Scientist: The starting design is a 94-residue minibinder against a putative DNA-binding protein from bacteria.

Target sequence: MDAIPQETMRSFDTACLSSIKDLQPLEIKALREELNVSQSVFARYLNTSVSTVQKWESGAKRPSGMSLKLLNVVQKHGLKVLV

Starting binder: PSELQRVVAGFIKLLRNPRLLTVANVKGILRGLKKQLKERKDFAGIVDLAILLARYAIRLKENGASAAKIKSYADDVAEFMEAWYDDVVAADSQ

This is the structural model for those sequences.
Amino acid sequence: MDAIPQETMRSFDTACLSSIKDLQPLEIKALREELNVSQSVFARYLNTSVSTVQKWESGAKRPSGMSLKLLNVVQKHGLKVLV
Amino acid sequence: PSELQRVVAGFIKLLRNPRLLTVANVKGILRGLKKQLKERKDFAGIVDLAILLARYAIRLKENGASAAKIKSYADDVAEFMEAWYDDVVAADSQ
């Protein structure tokens, strides 16, 4: 069946690894929406405030420290680690 | 190292050593976390998160996940827990 071309797979894997370190506001919002949770629920799972999540998604603040590490866990292993 | 640091290290050790990753051992570590955070209510929310993170590790073990997947998960959680501990230390310095 239709296998993704090898070059495309390598590019995708590399982009995913780079995205963890440089998560953009739209990528954070996309992750939350893919997980189908509100900003309030997302904040609760990430042990942070709704205000902080809002700032991440608007670009007013970047995730750092423990927040970035927890976002990495969720992005890499899925929201199921928190449910 | 502080007692909180020892408890955090113990949690990470359980995640990295599936033979030690039992409900009883996790409950013991979580009890230690609660004790060390009794006077630090702003950080006590970590206990609920640690429960979920440990539960998933147990699920990986029970579902026969590869050693590589278990290690990858444990290492990522360790980085998170260490970053959380650094925040506690920074807060204590104020």

How does it sit?

Colleague: Its third and fourth helices face the target. The binder's Leu49, Leu52, Tyr56, Tyr73, Phe80, Ala83 and Trp84 cover a largely hydrophobic surface that includes target Met66, Leu70, Val81 and Leu82. Binder Asp76 and Glu79 form salt bridges with target Lys76 and Lys69, respectively. All structures and outcomes here are computed rather than measured, and real binding may differ.

Scientist: Taking the best design so far as the baseline, how would the binder substitution p.Tyr73Asp change engagement?

Colleague: It is predicted to weaken engagement greatly. The tyrosine rests against target His77 and Val81, whereas the mutant cannot be placed reliably. A short, charged side chain probably makes a poor substitute for that ring.

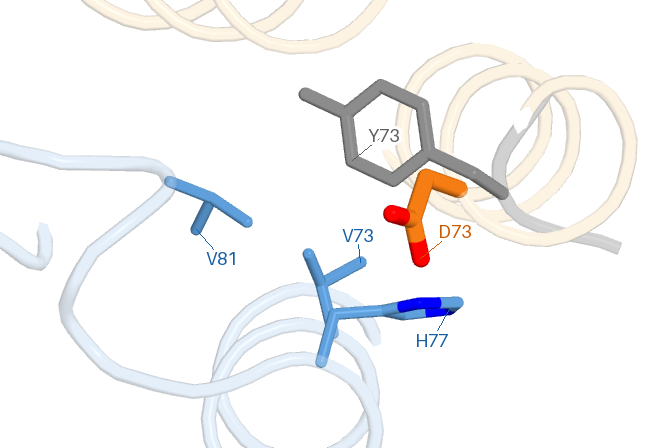
The p.Tyr73Asp mutant is laid onto the earlier pose, with the old side chain gray, the new one orange, and target Val73, His77 and Val81 blue. Only one of the repeated predictions is pictured each time, with dashes for its possible hydrogen bonds; the text goes by what most predictions agree on, which may be fewer bonds.

Scientist: Following p.Leu53Phe, how does the binder compare with the baseline?

Colleague: It is expected to bind far worse. The leucine only grazes target Val73 and Val81, and with phenylalanine the binding arrangement becomes uncertain. There may be too little room for a rigid ring.

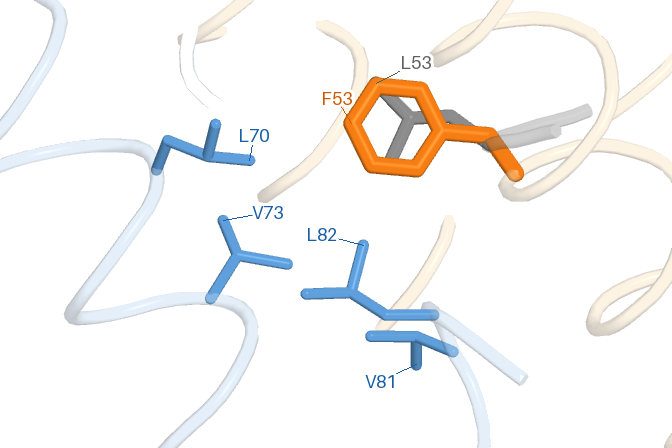
The p.Leu53Phe substitution is shown with target Leu70, Val73, Val81 and Leu82.

Scientist: If we swap in p.Val77Ala, does the binder hold on any differently?

Colleague: Yes, its predicted hold is far poorer, with no dependable pose. The valine makes only glancing contact with target Val73, which hardly explains so large an effect. Perhaps it also supports the binder's own packing.

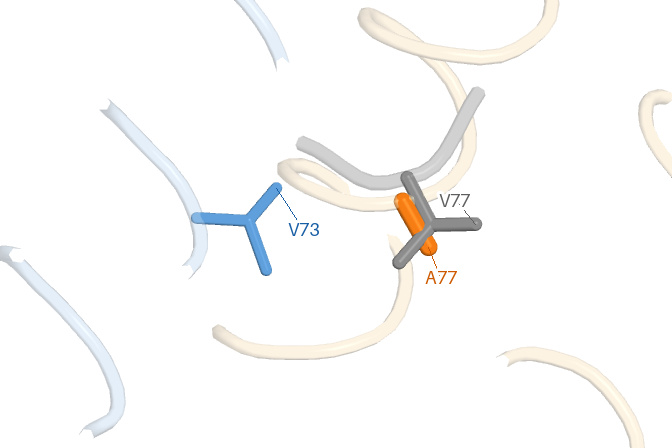
The p.Val77Ala mutant is laid onto the earlier pose beside target Val73.

Scientist: How would p.Leu52Lys change engagement?

Colleague: It strengthens predicted engagement and becomes the baseline. Lysine lies against target Leu82 as leucine does, and binder Leu53 now settles onto target Val81. Plausibly, lysine's hydrocarbon stem preserves the packing while its charged tip suits the surrounding water.

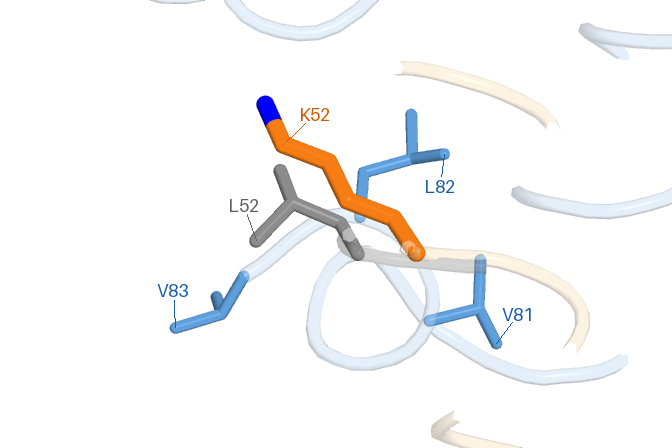
The p.Leu52Lys substitution is shown with target Val81, Leu82 and Val83.

Scientist: How does p.Arg55Lys compare with that baseline?

Colleague: Computed binding is comparable, so arginine stays. Its hydrogen bond to the backbone of target Val83 disappears, and lysine finds no lasting partner on the target. That bond appears dispensable.

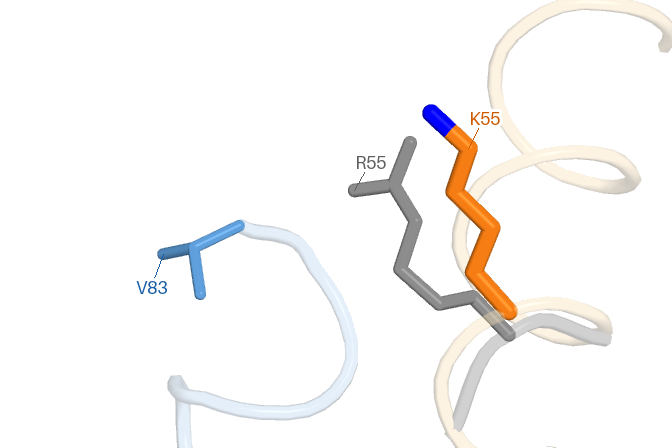
The p.Arg55Lys substitution is shown with target Val83.

Scientist: Does the binder hold on differently with p.Trp84Met?

Colleague: Yes, it is predicted to hold on far better, and this mutant becomes the baseline. Both side chains touch target Met66, but now binder Phe43 and Ile46 reach it too, while binder Leu49 meets target Leu46. Replacing a bulky ring with a flexible chain may let the surfaces fit more closely.

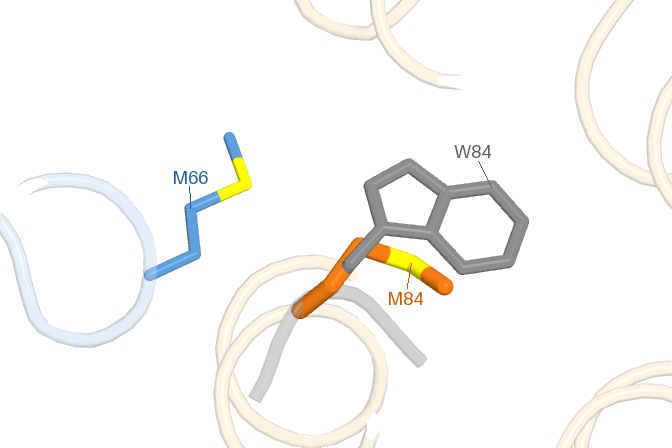
The p.Trp84Met substitution is shown with target Met66.

Scientist: What would p.Lys52Met do to engagement?

Colleague: It weakens modelled engagement. Methionine keeps the contact with target Leu82, but the backbone of binder Gly45 loses a hydrogen bond to target Asn47. Like leucine, methionine is uncharged, suggesting that lysine offers something beyond packing.

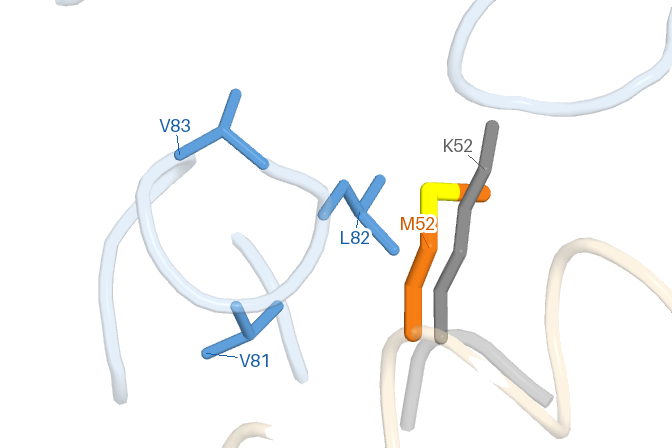
The p.Lys52Met substitution is shown with target Val81, Leu82 and Val83.

Scientist: Following p.Tyr73Phe, how does binding compare?

Colleague: It is predicted to be similar, and tyrosine stays. Phenylalanine still covers target His77 and Val81, although binder Leu49 and Asp87 lose their packing against target Leu46 and Met66, respectively. Together with the aspartate mutant, this suggests that the ring matters more than its hydroxyl.

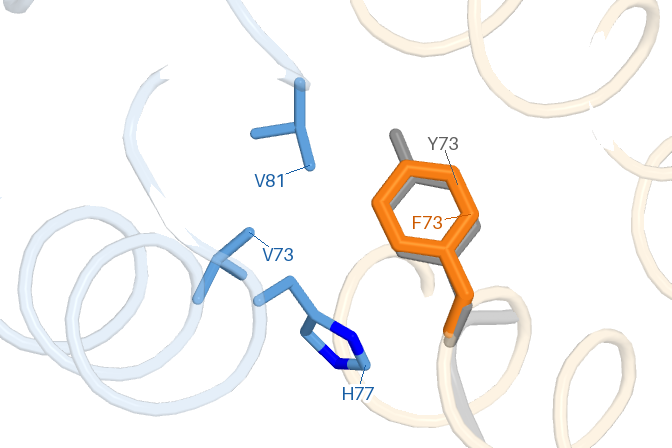
The p.Tyr73Phe substitution is shown with target Val73, His77 and Val81.

Scientist: If we swap in p.Glu79Asp, does the hold change?

Colleague: Not really, by the prediction, so glutamate stays. The shorter aspartate touches target Lys69 without forming the salt bridge, and the same packing by binder Leu49 and Asp87 drops away. This charge pair seems to contribute little.

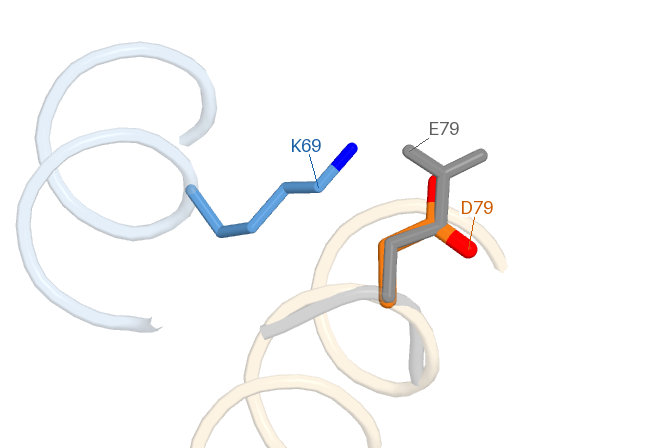
The p.Glu79Asp substitution is shown with target Lys69.

Scientist: How would p.Glu79Trp together with p.Ala83Leu change engagement?

Colleague: The pair is expected to weaken it sharply. Tryptophan touches target Leu17, Ser18 and Lys69 but gives up the salt bridge. Alanine fits against target Gly65, Met66 and Lys69, whereas leucine reaches only Met66. That methionine also loses its contact with binder Phe43 and its backbone hydrogen bond with binder Asp87. Crowding is plausible, but neither substitution can be blamed alone.

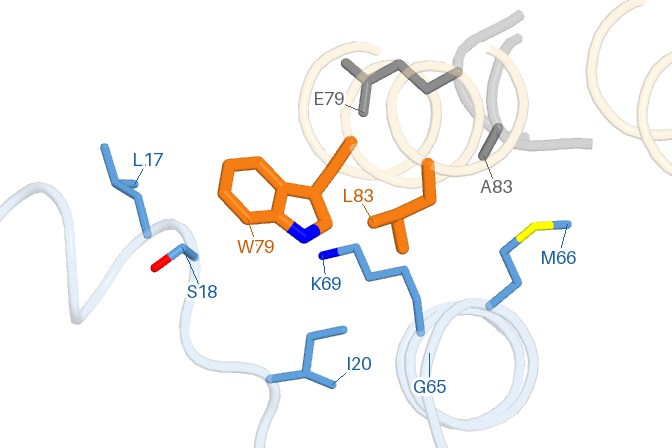
The p.Glu79Trp and p.Ala83Leu substitutions are shown with target Leu17, Ser18, Ile20, Gly65, Met66 and Lys69.

Scientist: Where does p.Lys52Trp stand against the baseline?

Colleague: It is predicted to bind worse. Tryptophan keeps target Leu82 and adds Tyr45, but binder Gly45, Leu49 and Leu53 lose their respective contacts with target Asn47, Leu46 and Leu82. The ring may gain its extra contact at the expense of the wider fit, and lysine stays.

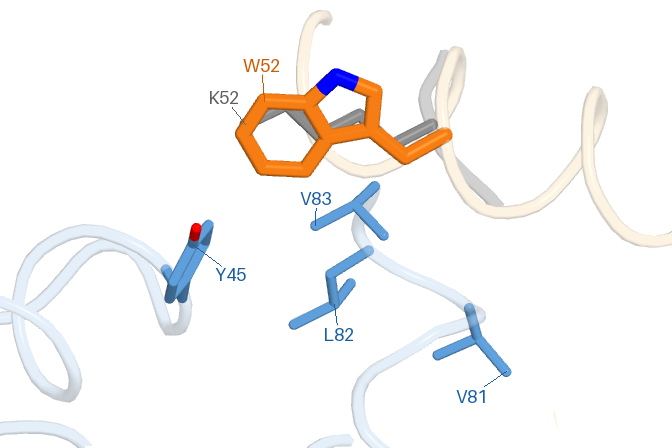
The p.Lys52Trp substitution is shown with target Tyr45, Val81, Leu82 and Val83.

Scientist: Does p.Asp76Asn alter the hold?

Colleague: Yes, the computed hold is much weaker. Asparagine preserves the hydrogen bond to target His77 but loses the salt bridge to target Lys76. Since aspartate and asparagine are nearly the same size, the negative charge is probably what matters.

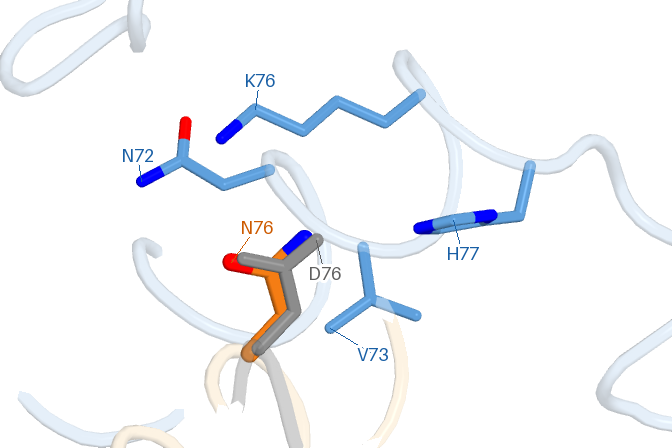
The p.Asp76Asn substitution is shown with target Asn72, Val73, Lys76 and His77.

Scientist: How would p.Asp87Glu affect engagement?

Colleague: It leaves predicted engagement about the same and is not kept. Either acid touches target Met66 and hydrogen-bonds to its backbone. Glutamate loses the hydrogen bond to target Ser64, while binder Leu49 and Ala83 part from target Leu46 and Lys69, respectively, apparently at little cost.

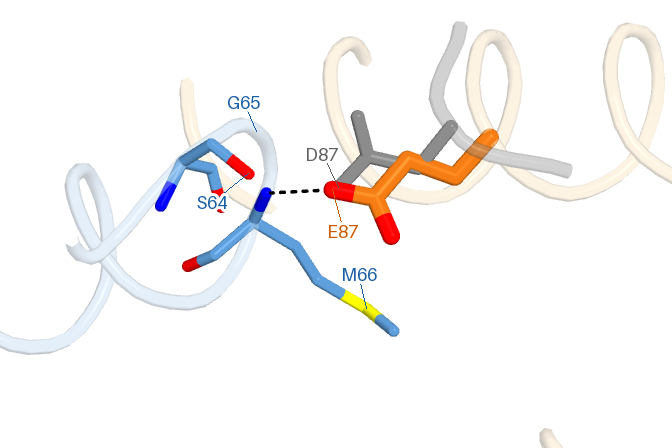
The p.Asp87Glu substitution is shown with target Ser64, Gly65 and Met66.

Scientist: Following p.Gln5Ala and p.Ile46Ala together, how does the binder compare?

Colleague: It is expected to bind better, and both enter the baseline. Position 5, in the binder's first helix, has no persistent target contact either way. At 46, in the third helix, alanine still touches target Met66. Binder Asp48 gains a hydrogen bond to target Asn47. Meanwhile, target Met66 loses its contact with binder Phe43 and its backbone bond with binder Asp87, and binder Ala83 leaves target Lys69. These contacts do not clearly explain the gain, and neither substitution can take sole credit.

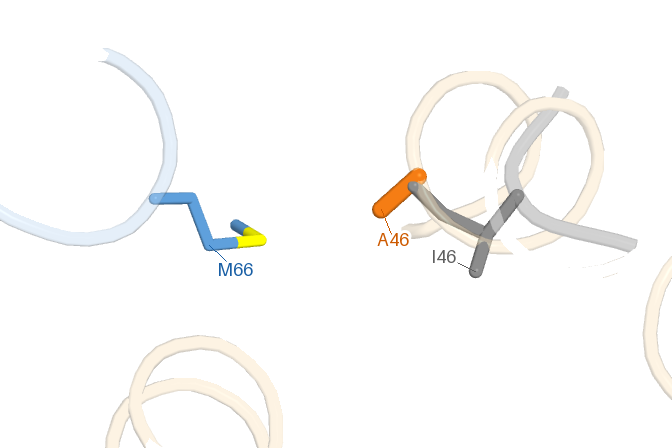
The p.Ile46Ala substitution is shown beside target Met66, with the old binder laid onto the new pose.

Scientist: If we swap in p.Leu49Arg and p.Glu79Arg, is the hold any different?

Colleague: Yes, the modelled hold weakens. Binder Leu49 touches target Leu46, Asn47, Leu70 and Leu82; arginine drops Leu46 and adds a hydrogen bond to the backbone of target Tyr45. Binder Arg79 touches target Lys69 without a salt bridge. Elsewhere, binder Lys52 reaches target Val83, and binder Asp48 loses its bond to target Asn47. Either charge in a hydrophobic patch or repulsion near the target's Lys69 could be responsible.

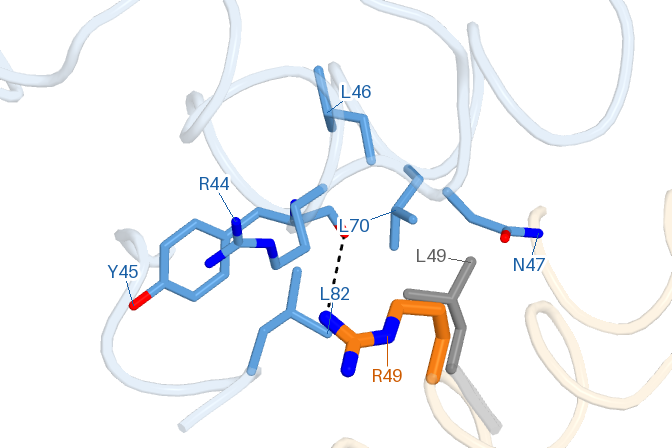
The p.Leu49Arg substitution is shown with target Arg44, Tyr45, Leu46, Asn47, Leu70 and Leu82.

Scientist: How would p.Leu49Thr change engagement?

Colleague: Predicted engagement is essentially unchanged, so leucine stays. Threonine keeps target Leu70, loses Leu46 and Leu82, and hydrogen-bonds to target Asn47. The polar bond may offset the reduced packing.

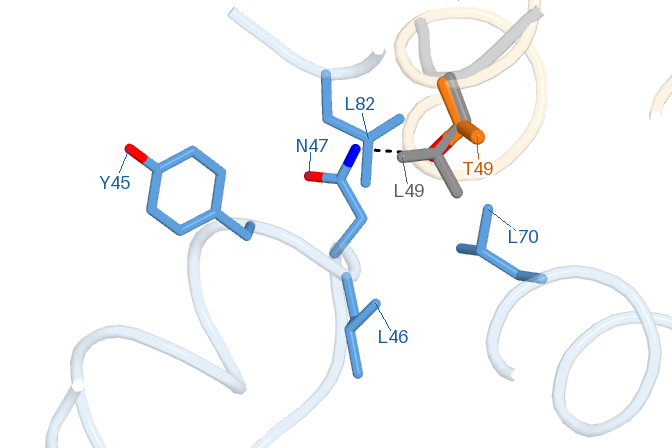
The p.Leu49Thr substitution is shown with target Tyr45, Leu46, Asn47, Leu70 and Leu82.

Scientist: How does p.Leu49Ile compare with the baseline?

Colleague: It is computed to bind comparably and is not carried forward. Isoleucine meets the same target residues as leucine, so this patch seems tolerant of different branching.

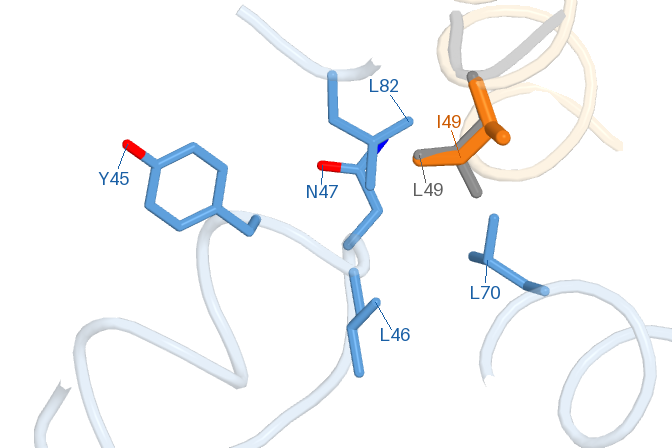
The p.Leu49Ile substitution is shown with target Tyr45, Leu46, Asn47, Leu70 and Leu82.

Scientist: With p.Glu79His, does the binder hold on differently?

Colleague: Not really; the expected hold is much as before, and glutamate stays. Histidine gives up the salt bridge but touches target Lys69 and Ile20, again suggesting that this bridge is optional.

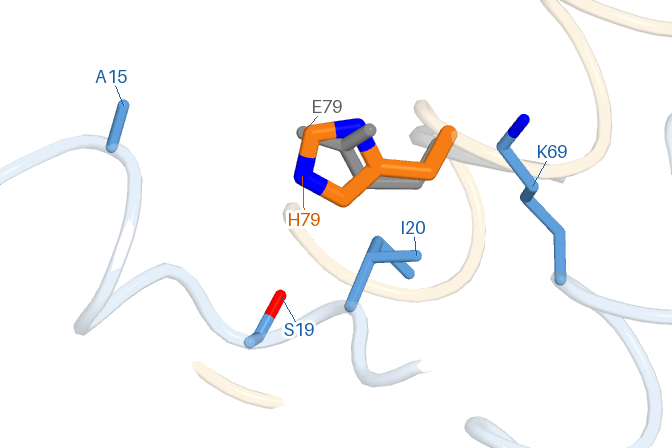
The p.Glu79His substitution is shown with target Ala15, Ser19, Ile20 and Lys69.

Scientist: Which design ranks highest overall?

Colleague: The one carrying p.Gln5Ala, p.Ile46Ala, p.Leu52Lys and p.Trp84Met. It is predicted to bind far better than the start, with a confidently modelled interface.

Its sequence is: PSELARVVAGFIKLLRNPRLLTVANVKGILRGLKKQLKERKDFAGAVDLAIKLARYAIRLKENGASAAKIKSYADDVAEFMEAMYDDVVAADSQ

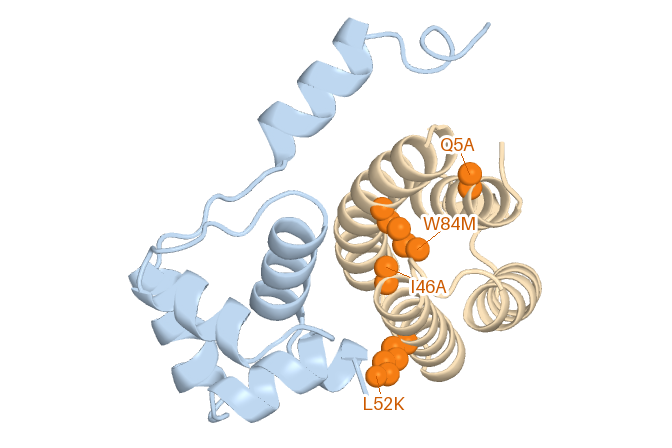
The whole final complex shows the target in pale blue and the binder in pale orange, with side chains that differ from the start as orange spheres.

Scientist: What does this target want from a binder?

Colleague: The predictions favor close hydrophobic packing without excess bulk. Binder Ala46, Phe80, Ala83, Met84 and Asp87 surround target Met66, with methionine much preferred to tryptophan at 84. Binder Leu49, Leu53, Tyr56 and Tyr73 cover the surface around target Leu70, Val81 and Leu82. On the binder, the predictions favor an aromatic ring at 73, leucine at 53, valine at 77 and lysine at 52, while 49 accepts leucine, isoleucine or threonine.

Among polar contacts, they strongly favor a negative charge at binder 76, facing target Lys76. Binder Gly45 and Asp48 hydrogen-bond to target Asn47, while the salt bridge from binder 79 and the hydrogen bond from 55 appear optional.

They argue against aspartate at binder 73, phenylalanine at 53, alanine at 77, neutralizing 76 and hydrophobic replacements at 52. They also disfavor enlarging 79 and 83 together, or placing arginines at both 49 and 79.